# Fitting a minibinder to an Enterobacterales exported protein

The surface this binder covers is made of helices and the loops beside them, with leucines, alanines and threonines set among acidic side chains and exposed backbone. It belongs to a target known simply as an exported protein from Enterobacterales.

The target sequence: MKKILIAAAMLAGMSVSTSLWAADCANPSASAEVDSCAKQGKEATEQALNKAWSEAKGRITTTYKADDKLQKEYQQNLVDSQRGWLKYRDSQCKMQAFLAEEGTTAHDTLTNNCISDIDKQRIEQLKLIPYQ

The starting minibinder, 94 residues long: MKEVMKALKEKNPKLYDHIMGIAVAYLRRKGYSKDYAYKYLRENPEDVVKIHAELLRKLDEKKFKVIGAYLADFLKFMGLDVTFEELRKMLGIN

The binder's second helix lies along the target from Phe98 to Ala106. Its fifth helix reaches across target Ser31, Val34 and Asp35 to Thr109, Leu110 and Asp117.

All structures and outcomes here come from computational predictions of the interface, and none has been measured. Each variant makes one replacement in the binder and is compared with the parent, the best design up to that point.

## Around target Leu99 and Ala100

How does Ala25 to Leu change affinity for the target? It probably lowers it. In the second helix, alanine rests against target Ala100 alone, while leucine also reaches Leu99 and Glu101. Binder Asp17 loses a hydrogen bond to target Thr105, so the added bulk may disturb how the helix sits.

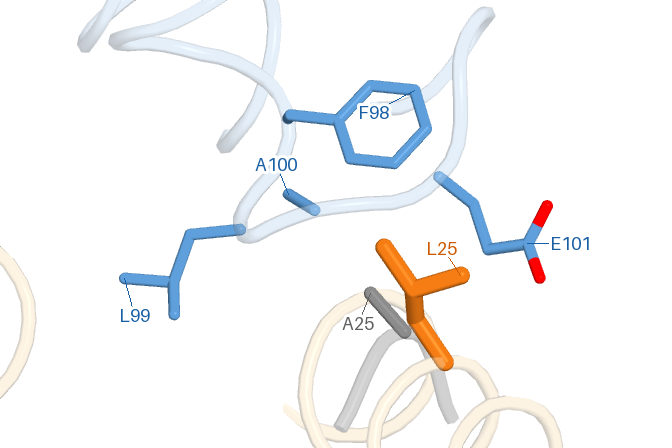
Binder Ala25 to Leu, with the old side chain in gray, the new one in orange, and target Phe98, Leu99, Ala100 and Glu101 in blue. The close-ups each come from a single predicted structure, whose polar contacts are dashed; the text goes by what most predictions agree on, which may be fewer bonds.

Does the Ile22 to Leu variant retain less affinity than the parent? No, it is predicted to retain about the same. Both side chains reach from the second helix to target Ala100 and Ala106. Leucine adds target Leu99 without clear benefit, and the starting design remains the parent.

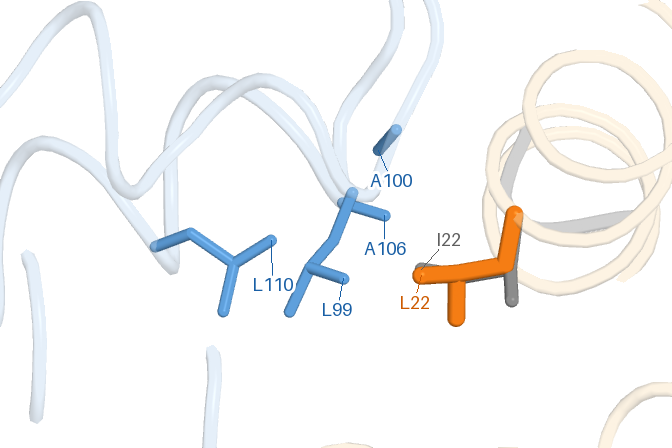
Ile22 to Leu near target Leu99, Ala100, Ala106 and Leu110, with the old binder overlaid on the new pose.

True or false: Lys63 to Asp strengthens binding. True, predicted binding improves. Lysine, in the fifth helix, hydrogen-bonds to target Gln96 and lies against it and Leu99, whereas aspartate only grazes Leu99 and Leu110. Meanwhile, binder Arg29 gains contact with target Leu99, and binder Lys62 with target Asn113. The shorter side chain may let its neighbors settle better. Asp63 is carried forward.

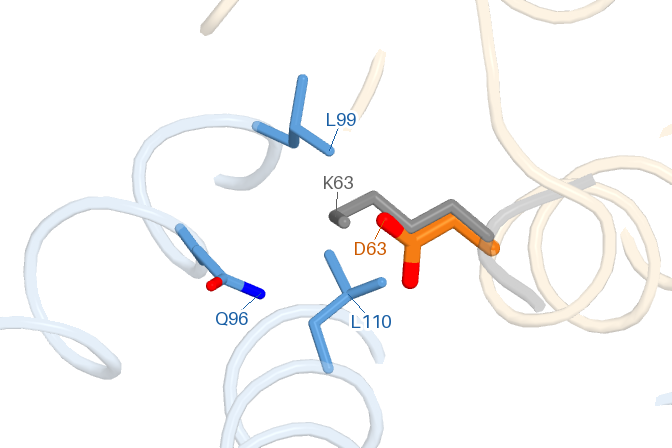
Lys63 to Asp beside target Gln96, Leu99 and Leu110.

## The fifth helix near target Val34

What does Val66 to Ile do to affinity? It probably leaves it unchanged. Isoleucine keeps valine's contacts with target Thr109 and Leu110 and adds Asn113, while binder Tyr70 picks up target Val34. Binder Lys62 loses its contact with that same asparagine, so the changes may cancel. Valine stays.

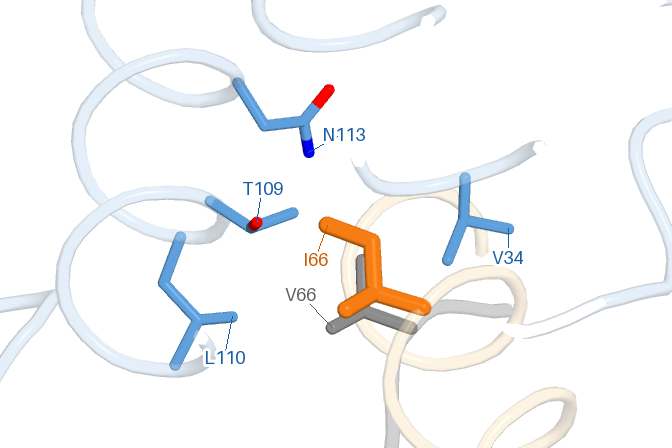
Val66 to Ile among target Val34, Thr109, Leu110 and Asn113.

Does the Lys65 to Tyr variant hold the target less tightly than the parent? No, the modelled affinity is much the same. Lysine's hydrogen bond to the backbone of target Ala26 gives way to a faint contact with Val34, which suggests that the bond contributes little. The parent is unchanged.

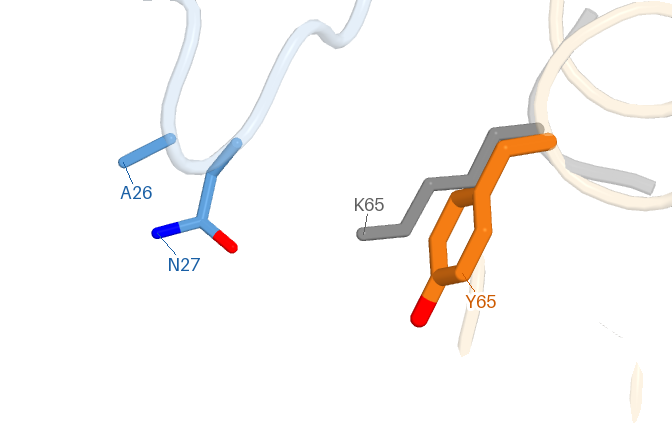
Lys65 to Tyr near target Ala26 and Asn27.

Is it true that Ala69 to Val strengthens binding? No, computed binding is essentially unchanged. Alanine already meets target Val34, and valine extends the contact to Ala30. There appears to be room for the branched side chain but little reward for it, and alanine remains.

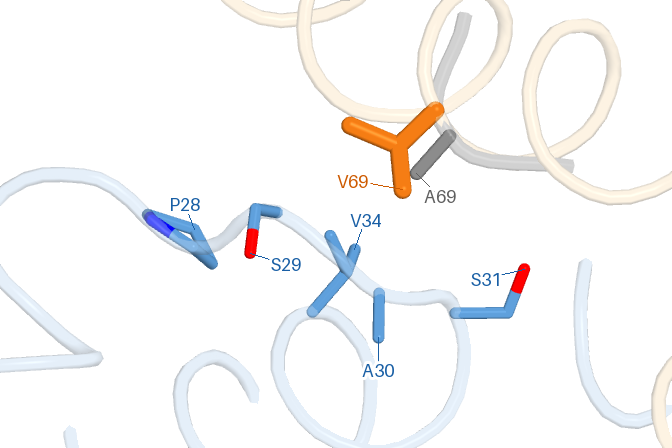
Ala69 to Val alongside target Pro28 through Ser31 and Val34.

## Between target Asp35 and Thr105

How does His18 to Asp change affinity? It probably raises it by a large margin. Histidine, in the second helix, hydrogen-bonds to target Asp35 and leans on Thr105. Aspartate sits against both target Thr105 and Ala106 and hydrogen-bonds to their backbone. Binder Lys14, Ile67 and Ala69 also gain contacts, with target Thr105, Leu110 and Ser31 respectively.

Target Thr105 and Ala106 begin a helix, where free backbone NH groups and a partial positive charge suit a carboxylate. Capping that helix end plausibly outweighs the repulsion from nearby target Asp35. Asp18 joins Asp63 in the parent.

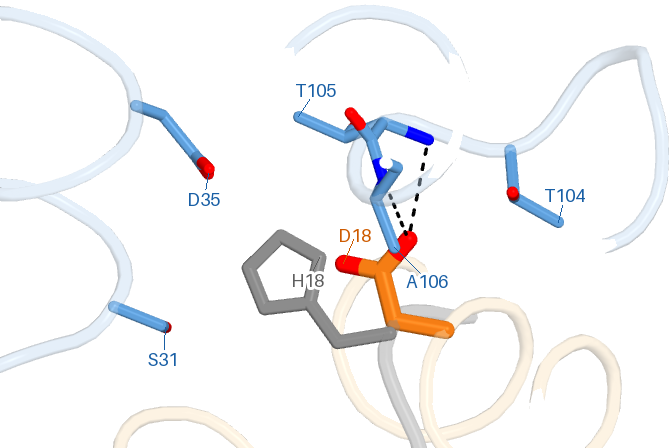
His18 to Asp with target Ser31, Asp35, Thr104, Thr105 and Ala106.

## The fourth and sixth helices

Does the His52 to Phe variant retain less affinity than the parent? No, it is expected to retain about the same. Neither ring makes lasting contact with the target from this position in the fourth helix, which may be why greater hydrophobicity adds nothing. Histidine stays.

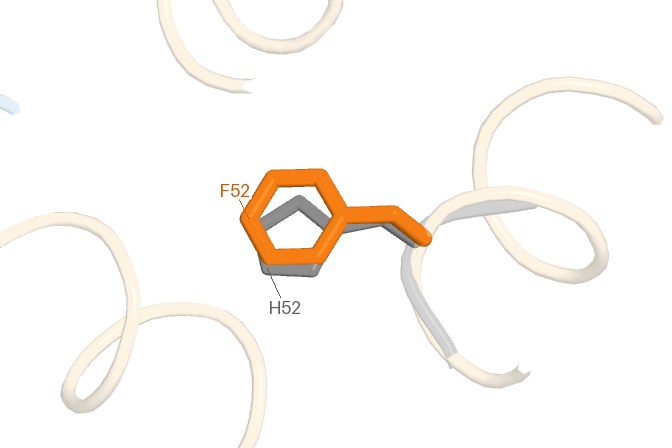
His52 to Phe, with the old binder overlaid on the new pose and no target residue close enough to draw.

True or false: Met90 to Leu strengthens binding. False; predicted binding hardly moves. One hydrophobic side chain replaces another in the sixth helix, and neither engages the target consistently. The parent keeps methionine.

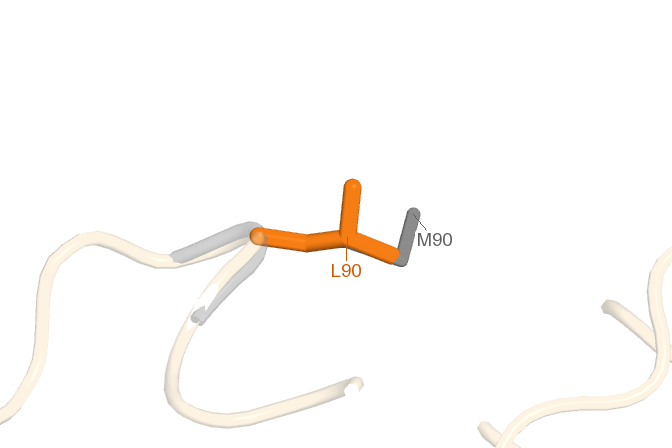
Met90 to Leu, with no target residue near enough to show.

## Along target Ser31 and Thr104

What happens to affinity with Asp17 to Pro? It probably stays about the same. Either residue, in the second helix, only brushes target Thr104. With proline, binder Lys14 loses its salt bridge to target Asp35 and its contact with Thr105. However, binder Asp18 is no longer close to that like-charged aspartate, and binder Tyr70 gains a hydrogen bond to the backbone of target Ala106. These effects may balance, and proline is not kept.

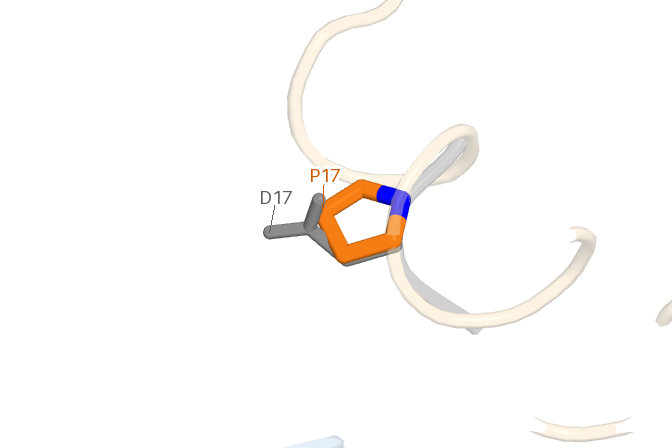
Asp17 to Pro, with no target residue within drawing range.

Does the Asp73 to Leu variant retain less affinity than the parent? Yes, it is predicted to retain less. From the fifth helix, aspartate hydrogen-bonds to both the backbone and side chain of target Ser31. Leucine touches target Ser29, Ala30 and Ser31, but its side chain can form neither bond.

The binder also shifts: its Val66, Ala69 and Phe84 lose contact with target Val34, Ser31 and Ser29 respectively, although its Val66 and Tyr70 find new partners. The aspartate's bonds seem to hold this edge in place, and it stays.

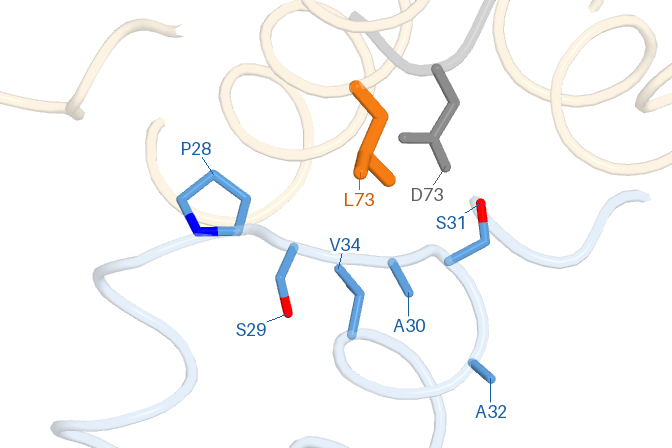
Asp73 to Leu against target Pro28 through Ala32 and Val34.

Is it true that Lys14 to Arg strengthens binding? No, modelled binding is essentially unchanged. Arginine preserves the salt bridge from the second helix to target Asp35 and the contact with Thr105, and adds a hydrogen bond to Ser31. The shared positive charge may be enough, and lysine remains.

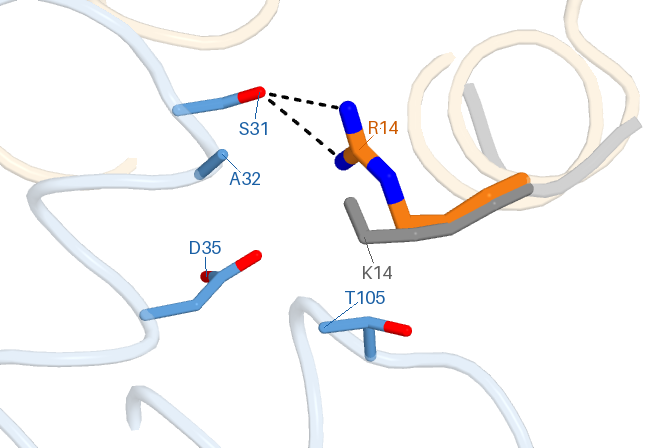
Lys14 to Arg near target Ser31, Ala32, Asp35 and Thr105.

## The second and third helices

How does Ala25 to Tyr change affinity? It probably lowers it. Where alanine meets only target Ala100, tyrosine spreads across Phe98 through Glu101. Binder Lys34 gains a salt bridge to target Glu101, and binder Ile67 gains contact with target Leu99 as binder Arg29 loses it. Leucine and tyrosine both add contacts yet fare worse, suggesting that this close approach needs a small residue. Alanine stays.

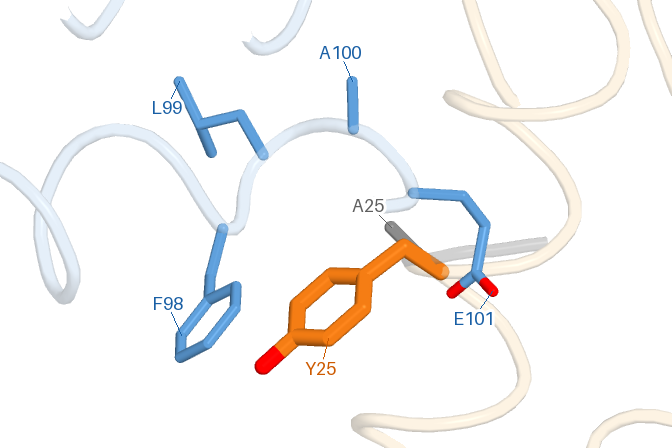
Ala25 to Tyr beside target Phe98, Leu99, Ala100 and Glu101.

Does the Asp17 to Asn variant bind less tightly than the parent? No, its computed affinity is about the same. Asparagine skims target Thr104 just as aspartate does, while binder Ile67 loses contact with target Leu110. Charge seems to matter little here, and the parent is retained.

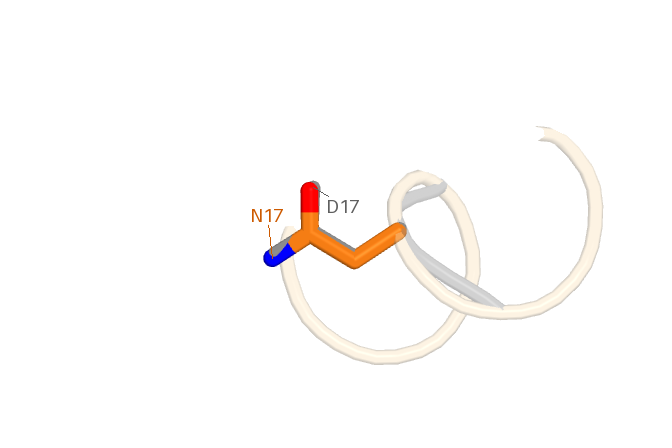
Asp17 to Asn, with the old binder overlaid on the new pose and no target residue close enough to show.

True or false: Lys34 to Arg strengthens binding. False; binding is predicted to stay level. Lysine, in the third helix, scarcely reaches target Glu101, whereas arginine forms a salt bridge with it. Binder Arg28 already pairs with that glutamate, so a second partner may add little. Lysine is kept.

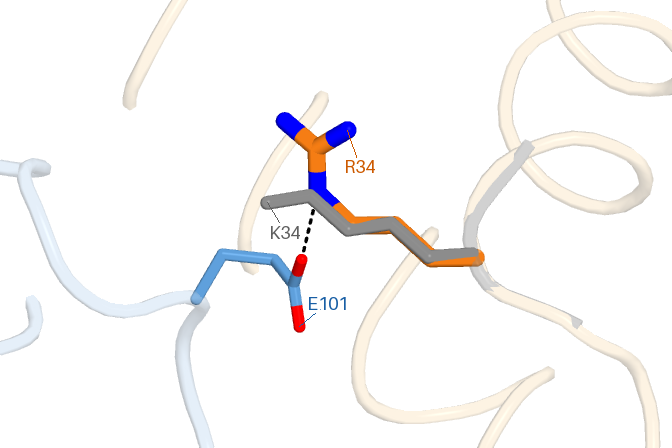
Lys34 to Arg next to target Glu101.

What does Leu15 to Val do to affinity? It probably leaves it unchanged. Leucine, in the second helix, has no consistent target contact, and valine only grazes target Ser31. Binder Lys14 gains a hydrogen bond to that serine while binder Val66 loses contact with target Thr109, possibly an even trade. Leucine remains.

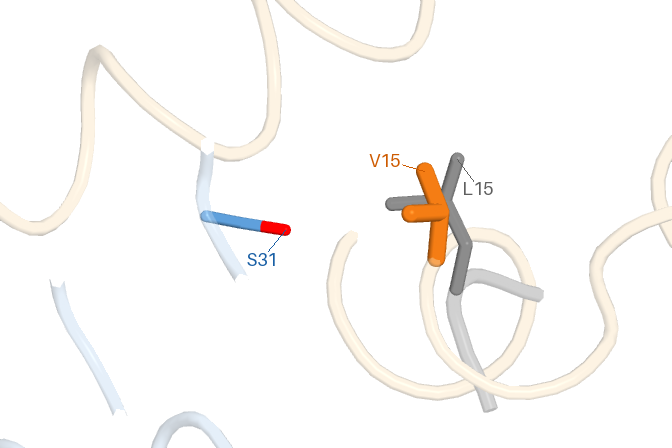
Leu15 to Val near target Ser31.

## What this target wants from a binder

The best design carries Lys63 to Asp and His18 to Asp. It is predicted to bind far better than the starting design, and its interface is modelled with confidence.

Its sequence: MKEVMKALKEKNPKLYDDIMGIAVAYLRRKGYSKDYAYKYLRENPEDVVKIHAELLRKLDEKDFKVIGAYLADFLKFMGLDVTFEELRKMLGIN

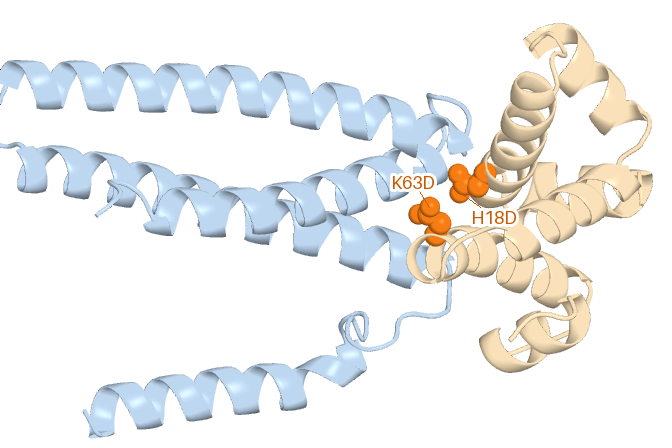
The whole final complex, with the target in pale blue, the binder in pale orange, and the changed side chains, Asp18 and Asp63, as orange spheres.

The predictions favor short acidic side chains that hydrogen-bond to exposed target backbone: binder Asp18 at target Thr105 and Ala106, and binder Asp73 at target Ser31. They also prefer aspartate to lysine at binder position 63, though the contacts explain this less clearly.

Between these sites, the favored design places hydrophobic Ile22, Leu59, Val66 and Ile67 over the target's Val34, Leu99, Ala100, Ala106 and Leu110. Binder Gly21 makes a backbone hydrogen bond with target Glu101, and binder Tyr70 bonds to target Asp35. The binder's positive Lys14, Arg28 and Lys62 pair with target Asp35, Glu101 and Asp117 respectively. Most of these positions go untested, so their roles rest on the modelled structure.

The predictions argue against bulk at binder position 25, where alanine does best, and against trading the hydrogen bonds of Asp73 for hydrophobic contact. Conservative swaps and replacements away from the interface bring no clear gain, and extra contacts alone are a poor guide to predicted affinity.